The target is an SDR family NAD(P)-dependent oxidoreductase from Klebsiella pneumoniae, possibly one domain of it: MARVVVITGGGTGIGAACPRLMRAAGDRVFITGRREAPLQAVADETGATALVGDAADGEVWRQRLLPAILDQTGGIDVLICSAGGQSAKADRRE

The starting binder is a 118-residue nanobody: EVQLQASGGGLVQPGGSLRLSCAASGITVSSYIMSWYRQAPGKQREVVATINRKGELFYQDSVEGRFTISRDMAKNTVYLQMNSLKPEDTAVYFCNALTTVGGFREYWGQGTQVTVSS

The site combines a helical stretch of the target, from Glu59 to Gln72, with Glu36 and a strand surface formed by Phe30 and Thr49 to Val52. The nanobody's CDR1, CDR2 and framework meet the helical stretch, while CDR3 also reaches the strand surface. Residues are numbered sequentially along each chain, not by an antibody scheme. All structures and binding effects here are computed rather than measured.

## Variant 1

What does R53K+Y59H, a pair of changes in CDR2, do to the starting design? Predicted affinity is much lower. Binder Arg53 originally forms a salt bridge with target Asp71, and the backbone of binder Tyr59 hydrogen-bonds to target Gln63. The variant cannot be placed reliably on the target, so the fate of those contacts is unknown. The starting design remains the current lead.

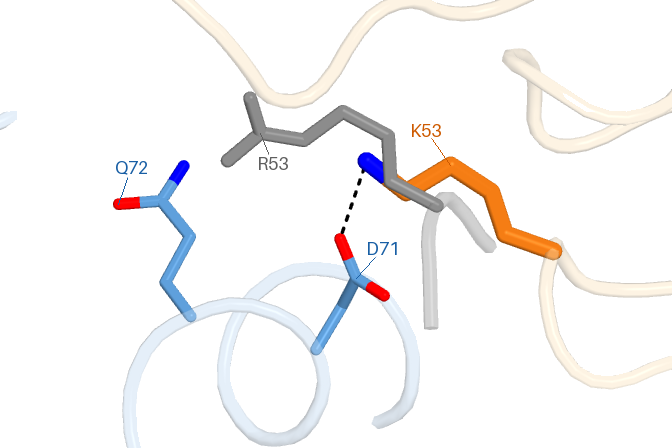
R53K is shown beside target Asp71 and Gln72, with the old side chain gray, the new one orange and target residues blue. The close-ups each come from a single predicted structure, whose polar contacts are dashed; only those that persist from model to model count as bonds in the text.

## Variant 2

How do the smaller side chains of I33S+F58L fare? They give far lower predicted affinity. In the current lead, Ile33 of CDR1 rests against target Ala68 and Asp71, and Phe58 of CDR2 covers target Pro67 and Leu70. Removing nonpolar surface from both may loosen the fit, though there is no dependable model of the complex to check.

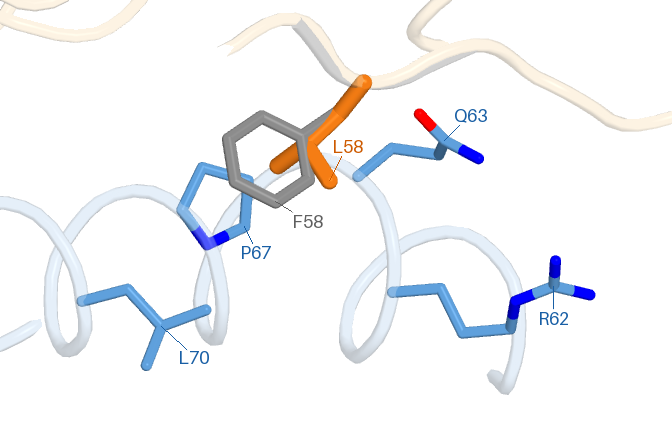
F58L is overlaid on the earlier design's pose, near target Gln63, Pro67 and Leu70.

## Variant 3

What follows from N52S+T100I, in CDR2 and CDR3? Predicted affinity is higher, and this becomes the current lead. Binder Thr100 touches target Thr49 and Leu51 and hydrogen-bonds to Gln72. Isoleucine gives up that bond but lies against all three residues, plus target Phe30 and Ala68.

Binder Ser52 has no steady partner, whereas Asn52 bonds to the backbone of target Pro67 and touches Asp71. Filling the largely nonpolar patch between strands and helix plausibly outweighs this loss, although the two changes are not tested apart.

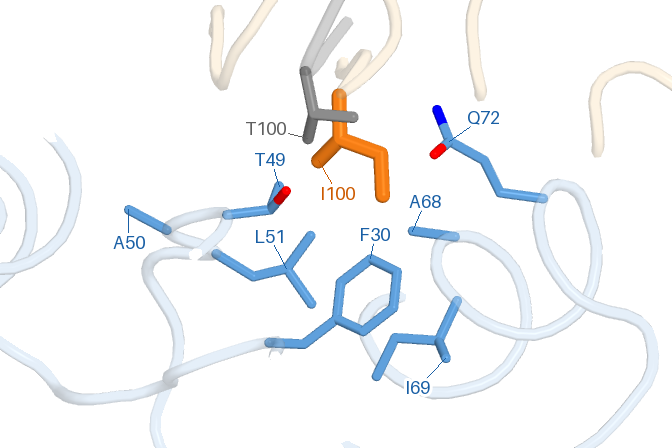
T100I is shown among target Phe30, Thr49, Leu51, Ala68 and Gln72.

## Variant 4

What happens when R53H+I100F introduces two rings? Predicted affinity drops sharply. Binder His53 still contacts target Asp71, but without arginine's salt bridge. Binder Phe100 keeps target Leu51 and Ala68 and reaches Val52, while losing Phe30, Thr49 and Gln72. The missing charge pair, a poorer fit for the flat ring, or both could be responsible.

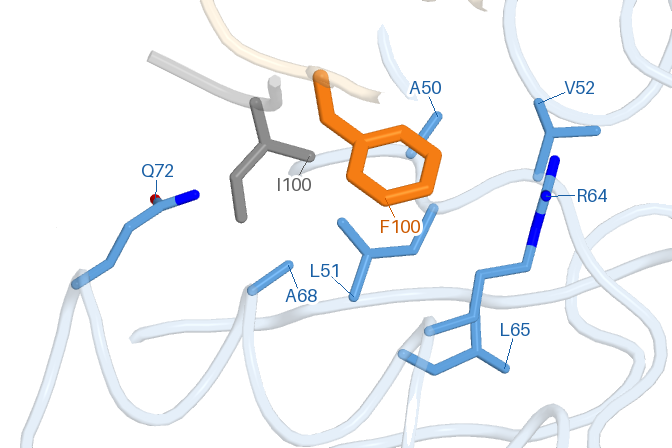
I100F appears with target Leu51, Val52, Ala68 and Gln72.

## Variant 5

How does S35W, in CDR1, compare with the current lead? Its predicted affinity is much lower. The binder's small Ser35 only grazes target Arg64. Tryptophan's broad double ring may be hard to accommodate here, but no trustworthy bound arrangement emerges to confirm a clash.

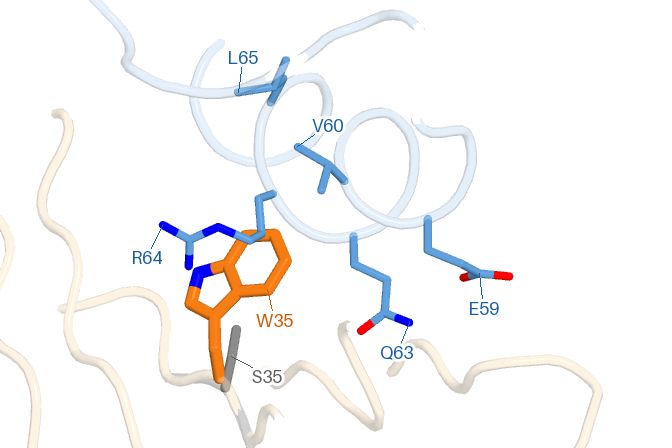
S35W is superimposed on the earlier design's pose, beside target Val60, Gln63 and Arg64.

## Variant 6

What is the effect of S35T+E106M? Predicted affinity falls steeply. Glu106, in CDR3, forms a salt bridge with target Arg64 that uncharged methionine cannot make, and binder Thr35 adds a methyl group near the same arginine. Either could matter, and the variant's position on the target is too uncertain to tell.

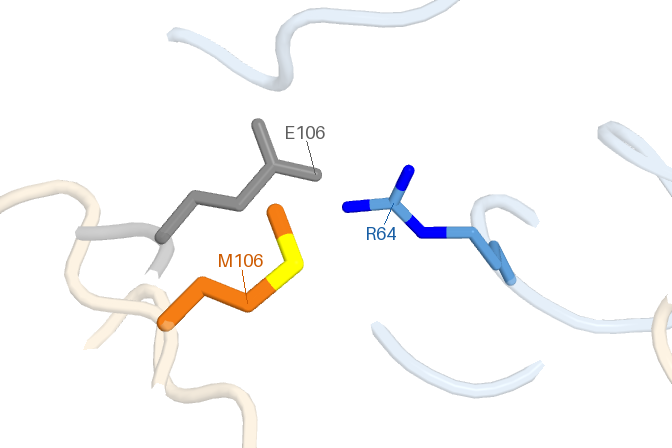
E106M is shown with target Arg64.

## Variant 7

And what of S35V on its own? Predicted affinity is lower. Binder Val35 makes no lasting contact with the target. Binder Tyr37 stops packing against target Arg64, although binder Thr50 gains a bond to the backbone of target Gln63. A branched side chain without a hydroxyl may disturb its neighbours while offering nothing itself.

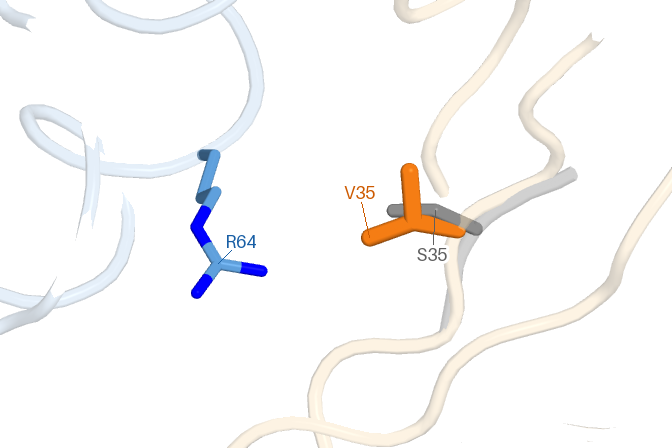
S35V is drawn near target Arg64.

## Variant 8

Does R53K alone make a difference? It lowers predicted affinity. Binder Lys53 still lies against target Asp71, but the salt bridge is absent in this model. Both side chains are positive, so geometry is a likely cause: arginine's broad guanidinium group offers more ways to meet a carboxylate than lysine's single amino group.

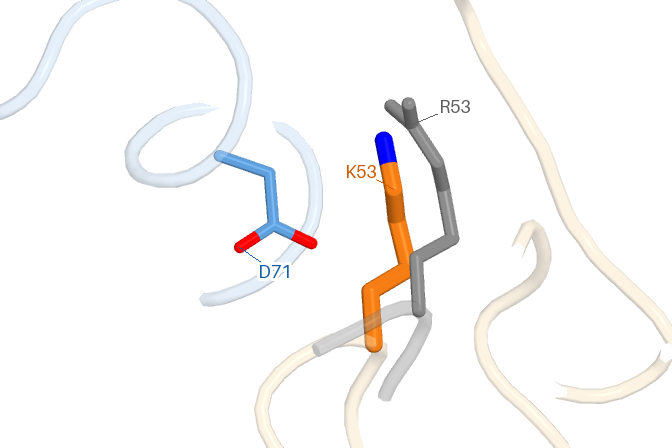
R53K is seen next to target Asp71.

## Variant 9

How does the design respond to R53Y+F58H in CDR2? Its predicted affinity goes down. Binder Tyr53 touches target Asp71 and bonds to it through its own backbone, but supplies no positive charge. Binder His58 meets target Gln63 and Pro67 as phenylalanine does, with a smaller, more polar ring. The lost salt bridge is the clearest difference, though either change may contribute.

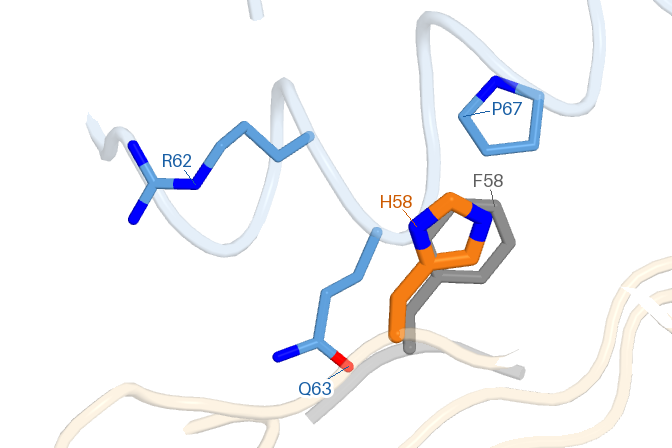
F58H is shown with target Arg62, Gln63 and Pro67.

## Variant 10

What comes of S35Y+V101S, in CDR1 and CDR3? Predicted affinity is about the same, and the current lead stays. Binder Tyr35 rests on target Arg64 and hydrogen-bonds to its backbone. Binder Ser101 bonds to target Gln72, which valine only brushes.

Other contacts shift, and losses such as binder Ile33 against target Pro67 may offset the gains. A large residue can evidently fit at position 35, at least alongside Ser101, so size alone seems not to explain the tryptophan result.

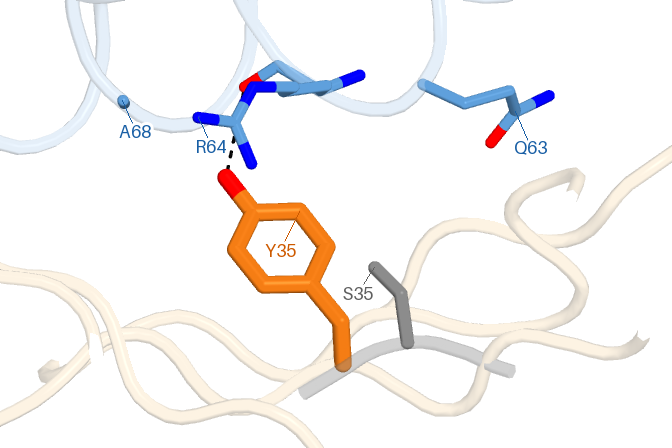
S35Y appears beside target Gln63, Arg64 and Ala68.

## Variant 11

Does moving a side-chain branch with I33L matter? Predicted affinity rises, making this the current lead. Binder Leu33 keeps isoleucine's contacts with target Pro67 and Ala68 and adds Arg64, while binder Ile100 loses touch with target Thr49. Leucine is the same size but branches farther from the backbone, which probably lets it follow the helix surface more closely.

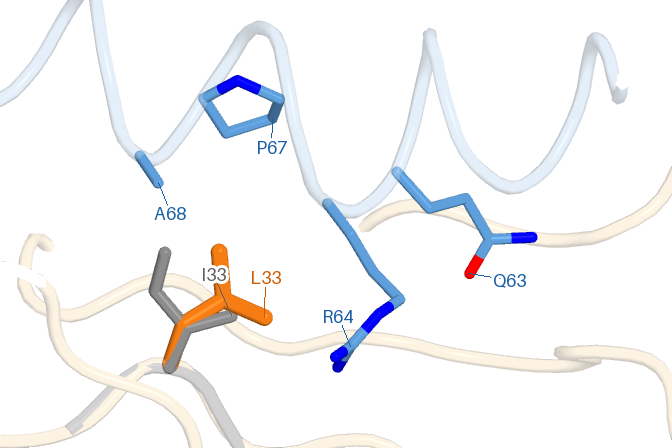
I33L is shown against target Arg64, Pro67 and Ala68.

## Variant 12

Where does F58L+F104R leave the design? Predicted affinity is far lower. Phe104, in CDR3, lies against target Glu36, Leu51 and Val52. Arginine forms a salt bridge with Glu36 and keeps Val52, but both it and binder Leu98 lose target Leu51. Binder Leu58 retains target Gln63 and Pro67. A new charge pair apparently cannot make up for the packing of the two aromatic rings.

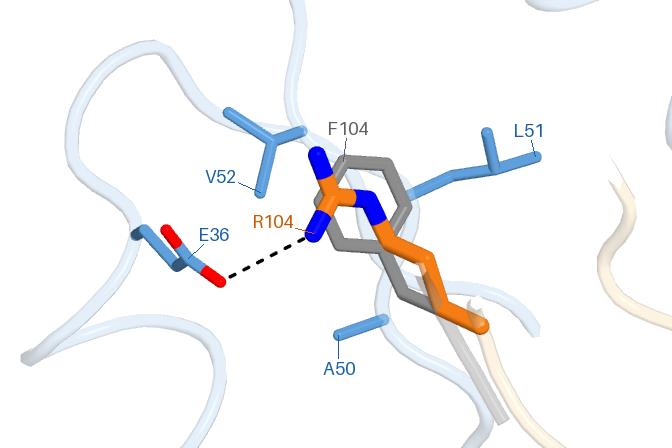
F104R is drawn with target Glu36, Leu51 and Val52.

## Variant 13

What does N96D+E106W do by relocating a negative charge within CDR3? The result is lower predicted affinity. In the current lead, target Arg64 has a hydrogen bond from binder Asn96 and a salt bridge with binder Glu106. Asp96 takes over the salt bridge, while Trp106 settles on target Val52. The arginine may be better served by its original two polar partners.

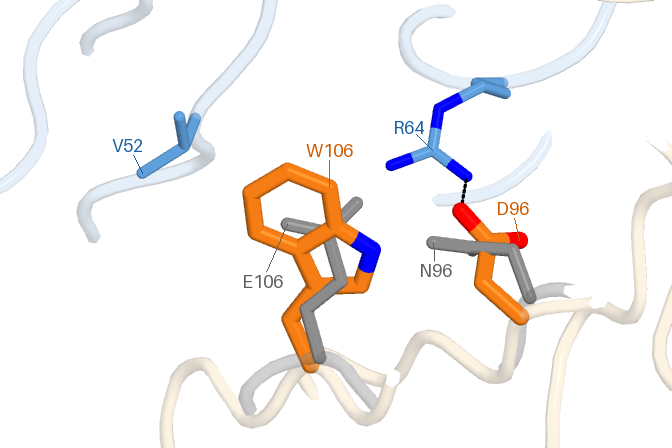
N96D+E106W is shown with target Val52 and Arg64.

## Variant 14

How does L33I+F104R turn out? Predicted affinity is much lower, and the variant has no reliable placement. The first change undoes the favorable leucine beside target Arg64, and the second replaces the binder's ring on target Leu51 and Val52 with a charged group. Both variants carrying Arg104 fare badly, which suggests a preference for phenylalanine there.

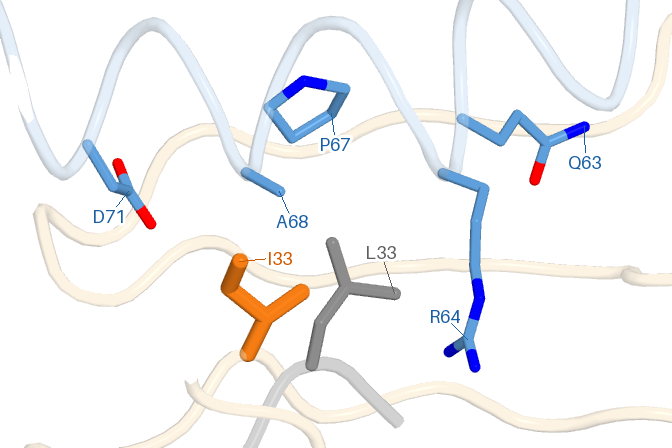
L33I appears near target Arg64, Pro67 and Ala68.

## Variant 15

What about L33I+I100N? There is a large fall in predicted affinity. Binder Ile33 loses leucine's contact with target Arg64. Binder Asn100 keeps target Leu51 and makes a backbone hydrogen bond to Gln72, but no longer reaches Phe30 or Ala68. The reversal at position 33 should cost something by itself, and a polar amide on the nonpolar patch probably adds to that.

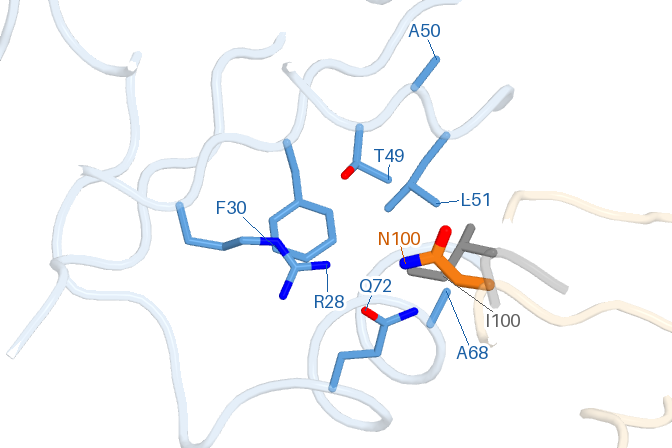
I100N is shown among target Phe30, Leu51, Ala68 and Gln72.

## Variant 16

What results from F58W+N96S, which enlarges one side chain and shortens another? Predicted affinity is far below that of the current lead. Binder Trp58 may be too bulky for phenylalanine's place on target Gln63 and Pro67, and binder Ser96 may be too short to keep asparagine's bond to target Arg64. Without a convincing model of the complex, both ideas are tentative.

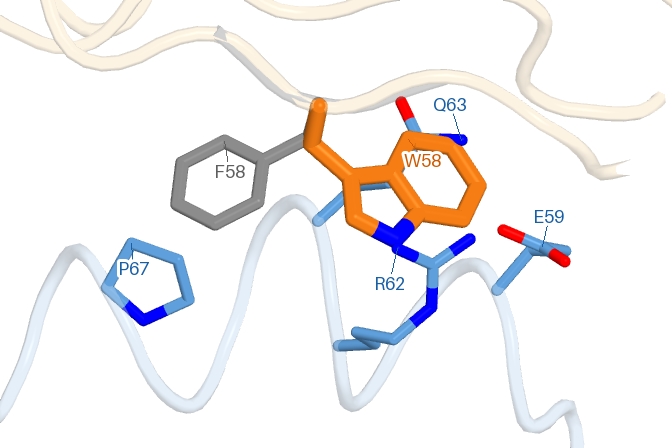
F58W is laid onto the earlier design's pose, near target Arg62, Gln63 and Pro67.

## Variant 17

How does L33Q+R53K, in CDR1 and CDR2, perform? Predicted affinity is higher, and both changes enter the current lead. Binder Gln33 still rests on target Ala68 and trades leucine's other packing for hydrogen bonds to the backbone of target Gln63, Arg64 and Ala68. Its amide can both donate and accept such bonds. The backbone of binder Ala49 also gains a bond to target Gln63, while binder Tyr37 and Val47 lose some packing.

Here binder Lys53 keeps the salt bridge with target Asp71. Since R53K alone lowers predicted affinity in variant 8, glutamine is the likelier source of the gain, but it is not tested separately.

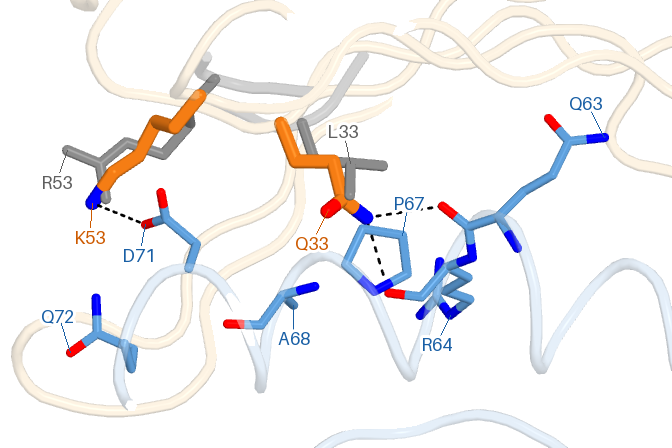
L33Q+R53K is shown with target Gln63, Arg64, Ala68 and Asp71.

## The resulting design

Variant 17 is the best overall, with far higher predicted affinity than the start, from which it differs by I33Q+N52S+R53K+T100I: EVQLQASGGGLVQPGGSLRLSCAASGITVSSYQMSWYRQAPGKQREVVATISKKGELFYQDSVEGRFTISRDMAKNTVYLQMNSLKPEDTAVYFCNALTIVGGFREYWGQGTQVTVSS

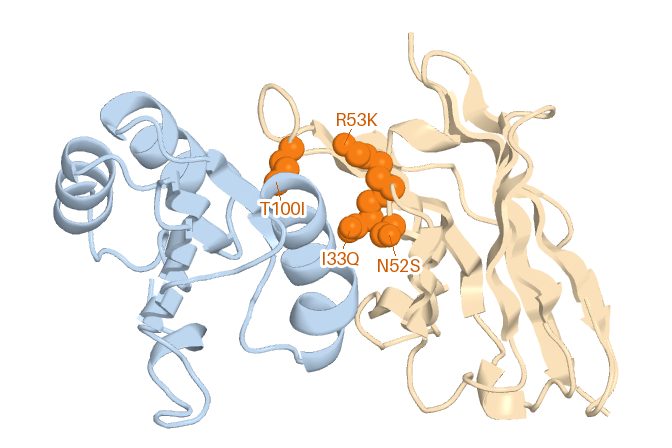
The whole complex shows the target in pale blue and the binder in pale orange, with side chains that differ from the start as orange spheres.

## What this target wants

On the target's strand surface, the predictions favor nonpolar side chains of suitable shape: isoleucine at binder position 100, spanning target Phe30, Leu51 and nearby Ala68, and phenylalanine at 104, over target Leu51 and Val52.

Along the helical stretch, they favor leucine over isoleucine at binder position 33 or, better still when paired with Lys53, a glutamine that bonds to the target backbone. They also favor keeping binder Phe58 on target Pro67, and binder Asn96 and Glu106 around target Arg64. Binder position 53 does best with a positive side chain that forms a salt bridge to target Asp71, which lysine manages only in some settings.

The predictions argue against tryptophan or valine at binder position 35, where serine suffices. Less firmly, because the changes come in pairs, they discourage phenylalanine or asparagine at 100, arginine at 104, replacing Phe58, and removing the charge at 53 or 106.